# Designing a minibinder against a DUF86 protein

The target was a DUF86 domain-containing protein from Bacteroidota.

Target sequence: MADDIKKFLQDILTCVVSIDIHLQNKRDYNLYTSNITIQRTVERELEIIGEAMNRVLLLKPDIEISFARIIVDLRNKVIHAYDAVNNDSIWKIIIKDIPILKAEVEALLKK

Starting binder: ESEFAKLAKILTKKLLKLGYSYEKITEIVEDDGEAFLNYYEGIINSSEPNSKEAKEARKEYKEDSKAFKKVIKALKKKAKQ

Predicted starting complex, target first:
Amino acid sequence: MADDIKKFLQDILTCVVSIDIHLQNKRDYNLYTSNITIQRTVERELEIIGEAMNRVLLLKPDIEISFARIIVDLRNKVIHAYDAVNNDSIWKIIIKDIPILKAEVEALLKK
Amino acid sequence: ESEFAKLAKILTKKLLKLGYSYEKITEIVEDDGEAFLNYYEGIINSSEPNSKEAKEARKEYKEDSKAFKKVIKALKKKAKQ
Repeated sequence: MADDIKKFLQDILTCVVSIDIHLQNKRDYNLYTSNITIQRTVERELEIIGEAMNRVLLLKPDIEISFARIIVDLRNKVIHAYDAVNNDSIWKIIIKDIPILKAEVEALLKK
Repeated sequence: ESEFAKLAKILTKKLLKLGYSYEKITEIVEDDGEAFLNYYEGIINSSEPNSKEAKEARKEYKEDSKAFKKVIKALKKKAKQ
């Protein structure tokens, strides 16, 4: 695996772990929706994940990451706050897509 | 098949490939299943009782609760083997 791809995958994994830490390892919907600091931090982590994913896709478009395009599209929406980022949409990505992304990135880095 | 059940199958397969034990996979899948139920419960509790959102969330909660119990039972059985 090319060193650049490995670095971006490591960045993604670091950010996924950071999201869990900022959520206090609970993934509590009410905590998230009531705490603007957590929301902004998670949004920032998702921005970094999406940028790194975009870089990975440019270098290896056929990489085995199930929701790569959804993650990149989310980053674009967060950057353009004008598109009204919805907390429920982000939360669904956190509980649905992020666990699979973490497992897929871990598998790729183990290779 | 519920959204949680689909996710749990994918996640279990990938974690097994990484060398995770069934005991550890059960912990991870339990945490994720609790997150699914917590989300729908949050929607139910914060919505008008007869709203479209509340009705959909109650349906999802019921489906995912059933799937959660079944998935965890299966994983714990595997962990004993």

Every structure and outcome here was computed rather than measured, so each verdict reflects a predicted interface, not an assay.

## Helix 2 and the target's aromatic patch

The first step, Leu11Met + Tyr39Ala, was predicted to bind far more weakly than the starting design. On the binder's first helix, Leu11 had rested against the target's Pro99. On the second, Tyr39 had nestled among the target's Tyr29, Trp91, Lys92 and Ile95. The variant had no reliable placement on the target. Losing the ring was a plausible cause, though the two edits could not be separated.

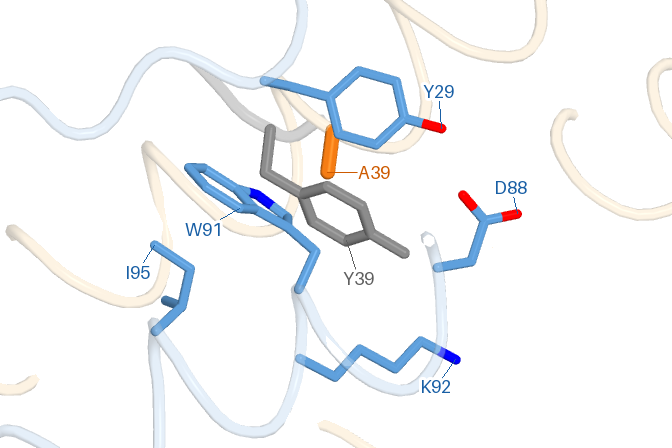
Tyr39Ala near Tyr29, Trp91, Lys92 and Ile95, with the old side chain gray, the new one orange and target residues blue. The close-ups each come from a single predicted structure, whose polar contacts are dashed; the description keeps to bonds found in a majority of the models.

For Tyr39His alone, expected binding was far weaker than that of the current lead, still the starting design. Again the model could not place the binder with confidence. Histidine is aromatic but smaller and more polar than tyrosine, so it probably covered this largely hydrophobic patch poorly.

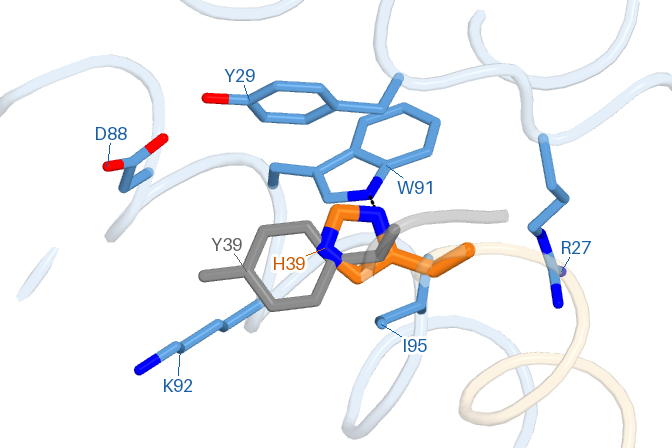
Tyr39His beside the target's Tyr29, Trp91, Lys92 and Ile95.

Leu18Ile + Tyr39Leu left the modelled hold much looser, with no dependable binding pose. Leu18, on helix 1, had lain against the target's Glu106, Ala107 and Lys110. Isoleucine branches closer to the backbone, while leucine at 39 lacks a flat aromatic face. Either change could have spoiled the fit.

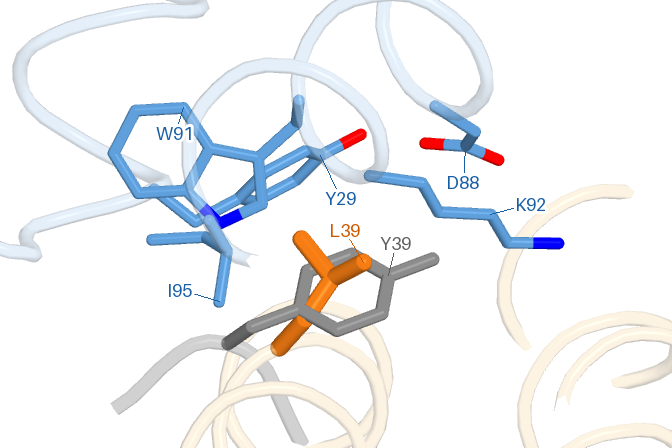
Tyr39Leu among the target's Tyr29, Trp91, Lys92 and Ile95.

The Asp31Ala variant was also predicted to bind far more weakly, and its position on the target became uncertain. Asp31, on helix 2, had hydrogen-bonded to the target's Arg27 through its backbone. Alanine could do the same, so that contact did not explain the result. Perhaps the negative charge near the arginine mattered.

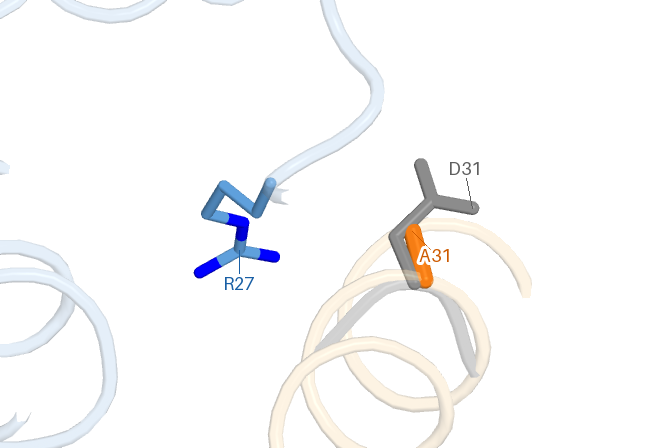
Asp31Ala near the target's Arg27, with the variant laid onto the earlier pose.

With Tyr39Val, expected binding fell far below the current lead's, and no convincing pose emerged. Valine is hydrophobic, but it is short and poorly suited to helices. It probably could not bridge the target's Tyr29 and Trp91 as the tyrosine had.

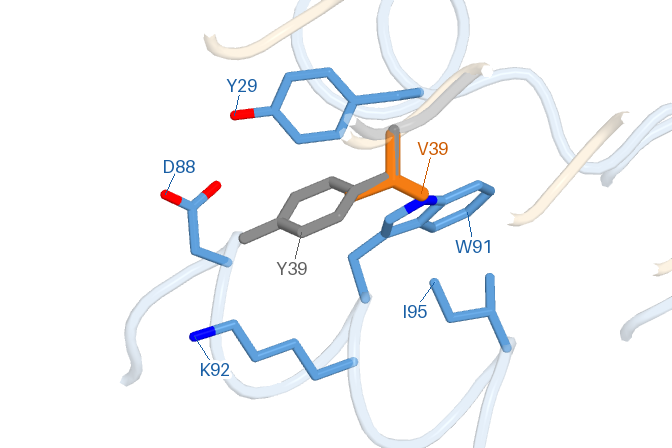
Tyr39Val near the target's Tyr29, Trp91, Lys92 and Ile95, overlaid on the earlier pose.

## Helix 3

Lys80Asn tightened the predicted hold and became the current lead. Neither residue made a lasting contact with the target from this spot at the end of helix 3. Elsewhere, the binder's Leu18 gained a contact with the target's Ala103, but the contacts offered no clear explanation of how such a remote edit helped.

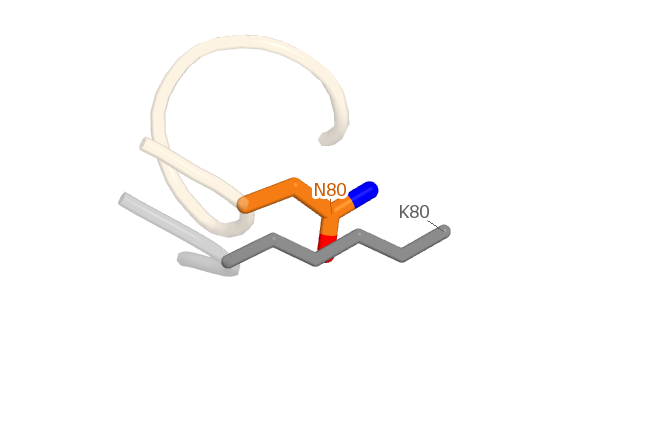
Lys80Asn, with no target residue close enough to be drawn.

## Along helices 1 and 2

All told, Leu7Lys + Leu18Arg was predicted to bind far more weakly than the current lead. Leu7 had touched the target's Lys96 and Ile100, and Leu18 its Ala103, Glu106, Ala107 and Lys110. The variant could not be placed reliably. Both edits put a positive charge near a target lysine, in place of a hydrophobic contact, so either may have been responsible.

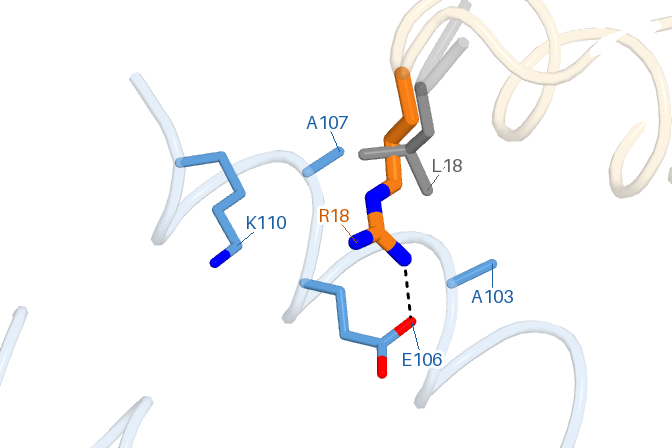
Leu18Arg facing the target's Ala103, Glu106, Ala107 and Lys110.

For Lys14His, expected binding was weaker than the current lead's. Lys14, on helix 1, had leaned on the target's Ile100 and Glu104 and formed a salt bridge with the glutamate. Histidine only grazed Glu104. Being shorter and mostly uncharged, it seemed to lack both the reach and the attraction.

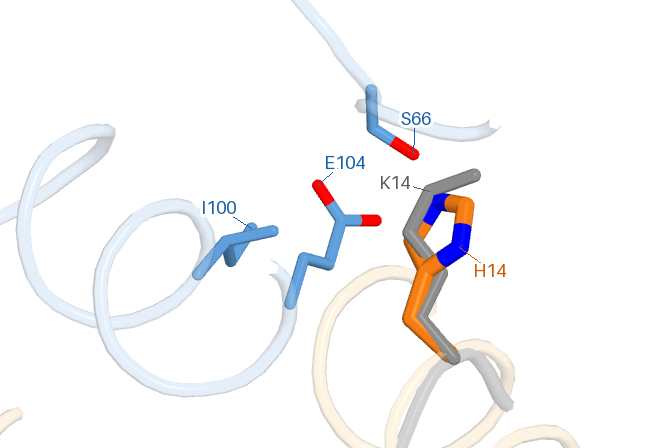
Lys14His near the target's Ile100 and Glu104, with the old binder laid onto the new pose.

Ile10His + Tyr39Lys left the modelled hold far looser, without a trustworthy pose. Ile10, on helix 1, had made a hydrophobic contact with the target's Ile100, which a polar histidine would likely match poorly. Lysine at 39 traded the ring for a positive charge near the target's Lys92. Their separate effects remained unknown.

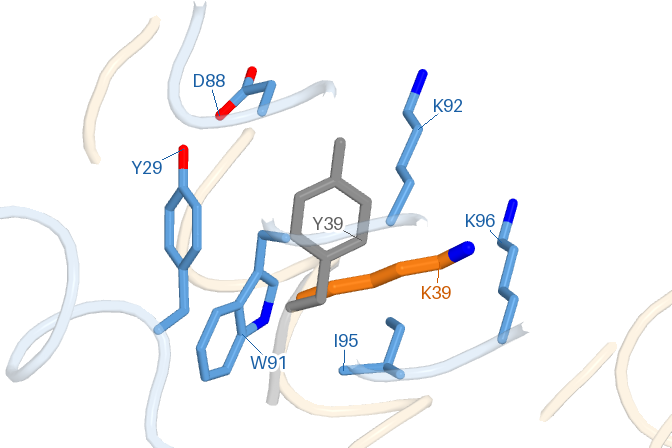
Tyr39Lys near the target's Tyr29, Trp91, Lys92 and Ile95, overlaid on the earlier pose.

The Asn38Asp variant was predicted to bind much more weakly. Asn38, on helix 2, had hydrogen-bonded to the backbone of the target's Tyr29. Aspartate kept such a bond but brought a negative charge close to the target's Asp28, and the binder's Ile43 lost touch with Tyr29. Repulsion between the two aspartates was the likeliest explanation.

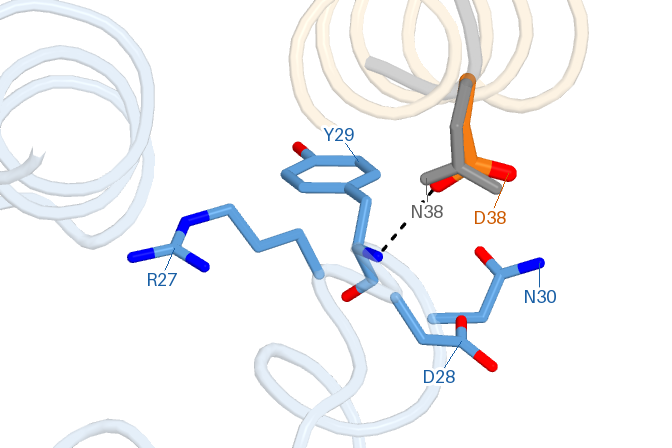
Asn38Asp beside the target's Arg27, Asp28, Tyr29 and Asn30.

For Leu18Phe, expected binding was far weaker than the current lead's. Phenylalanine still met the target's Ala103 and Ala107, but it gave up leucine's contacts with Glu106 and Lys110, including a backbone hydrogen bond to the lysine. The bulky ring may have propped this end of helix 1 away from the target.

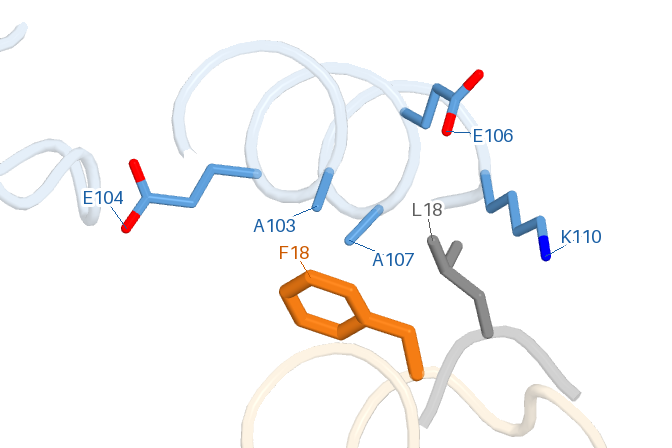
Leu18Phe against the target's Ala103, Glu106, Ala107 and Lys110.

Lys17Ala + Ser46Lys made the predicted hold tighter, and both edits passed into the current lead. Position 17, on helix 1, had no persistent target contact before or after. Ser46, on helix 2, had none either, but the longer lysine lay against the target's Tyr29, hydrogen-bonded to it and formed a salt bridge with Asp88. These contacts offered a plausible reason for the gain, although neither edit was tested alone.

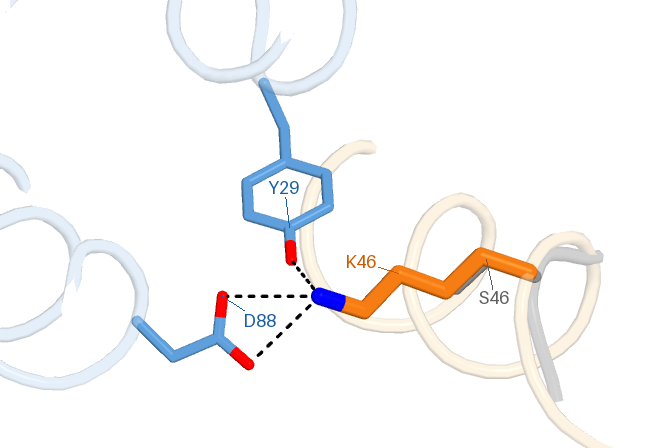
Ser46Lys with the target's Tyr29 and Asp88.

All told, the Leu7Ile variant was predicted to bind about as well as the current lead and was not kept. Isoleucine touched the target's Lys96 and Ile100 just as leucine had, suggesting that either hydrophobic shape fitted. The backbone hydrogen bond from the binder's Asp31 to the target's Arg27 disappeared with little apparent cost.

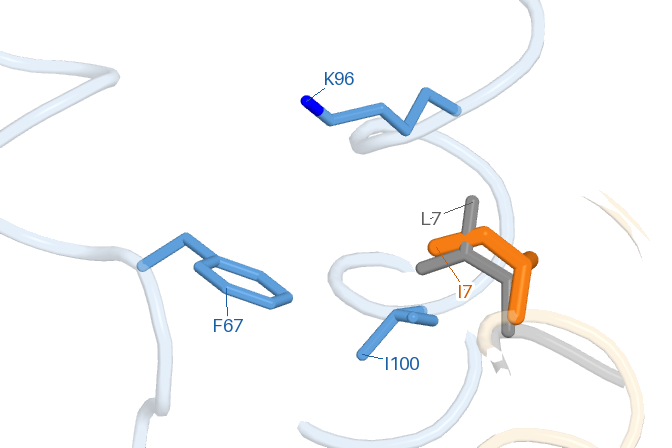
Leu7Ile beside the target's Phe67, Lys96 and Ile100.

For Asp32Val, expected binding was weaker than the current lead's. Asp32, on helix 2, had formed a salt bridge with the target's Arg27, whereas valine touched Pro99 instead. The neighboring Asp31 also lost its hydrogen bond and a salt bridge to Arg27, and the binder's Lys46 no longer lay against the target's Tyr29. The new hydrophobic contact apparently could not make up for these losses.

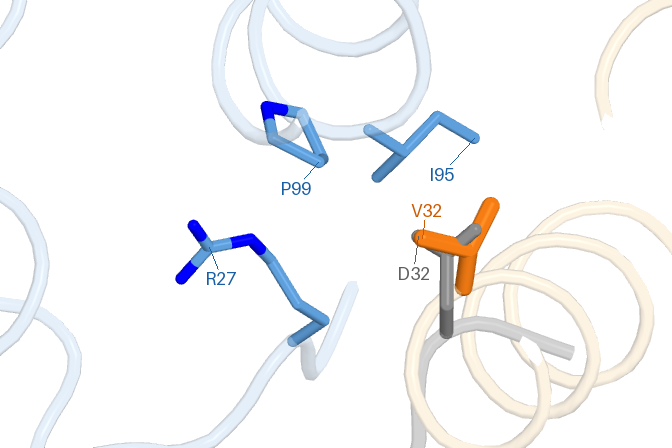
Asp32Val near the target's Arg27, Ile95 and Pro99.

Leu18Ala left the modelled hold tighter and joined the current lead. Alanine no longer touched the target's Ala103 or lay against Lys110, but it kept the contacts with Glu106 and Ala107 and the backbone hydrogen bond to Lys110. The binder's Leu15 now met Ala103 and its Tyr20 met Glu106, while its Lys14 slipped off the target's Ile100. A small side chain probably let the helix settle closer, consistent with phenylalanine's opposite effect.

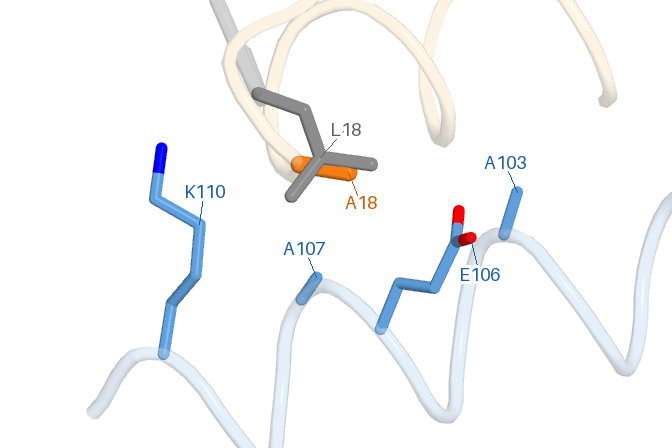
Leu18Ala facing the target's Ala103, Glu106, Ala107 and Lys110.

The Asp31Ala + Tyr39Ala variant was predicted to bind far more weakly than the current lead, with no credible pose. The edits removed the acid near the target's Arg27 and the ring that had contacted its Tyr29, Trp91, Lys92 and Ile95. The gains made elsewhere evidently could not offset the pair.

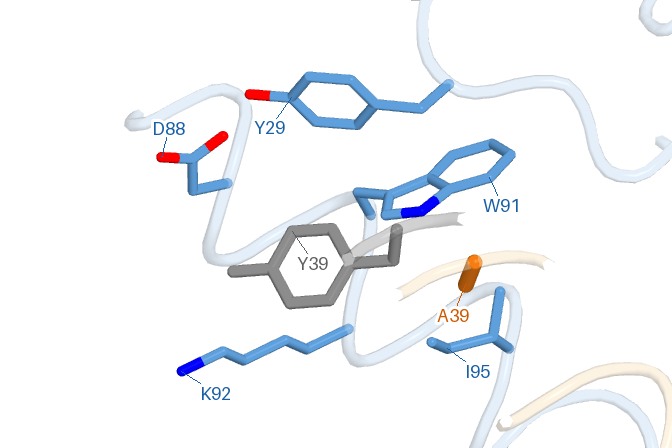
Tyr39Ala near the target's Tyr29, Trp91, Lys92 and Ile95.

## What this target wants from a binder

The best design carried Lys17Ala + Leu18Ala + Ser46Lys + Lys80Asn. It had a confidently modelled interface and was predicted to bind far better than the start.

Final binder: ESEFAKLAKILTKKLLAAGYSYEKITEIVEDDGEAFLNYYEGIINKSEPNSKEAKEARKEYKEDSKAFKKVIKALKKKANQ

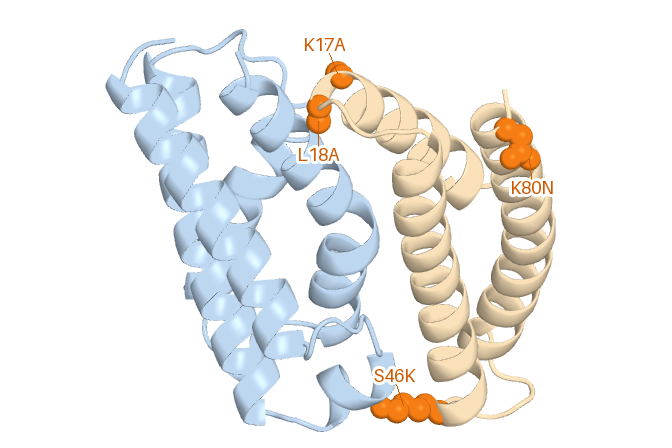
The whole final complex, with the target pale blue, the binder pale orange and the side chains that differ from the start as orange spheres.

On helix 2, the predictions favored tyrosine at 39, against the target's Tyr29, Trp91, Lys92 and Ile95. Histidine and valine each fared far worse, as did every double edit that replaced it. They also favored acids at 31 and 32 near the target's Arg27, and neutral asparagine at 38 near its Asp28. Lysine at 46 arrived in a beneficial pair, though only its contact with the target's Tyr29 persisted in the final model.

On helix 1, the favored design laid hydrophobic residues at 7, 10, 11 and 15 along the target's Pro99, Ile100 and Ala103, with leucine or isoleucine equally acceptable at 7. Lysine at 14 paired with the target's Glu104, and a small alanine at 18 sat against its Ala107. The predictions argued against a bulky ring at 18, a negative charge at 38, and edits that gave up the salt bridges at 14 or 32.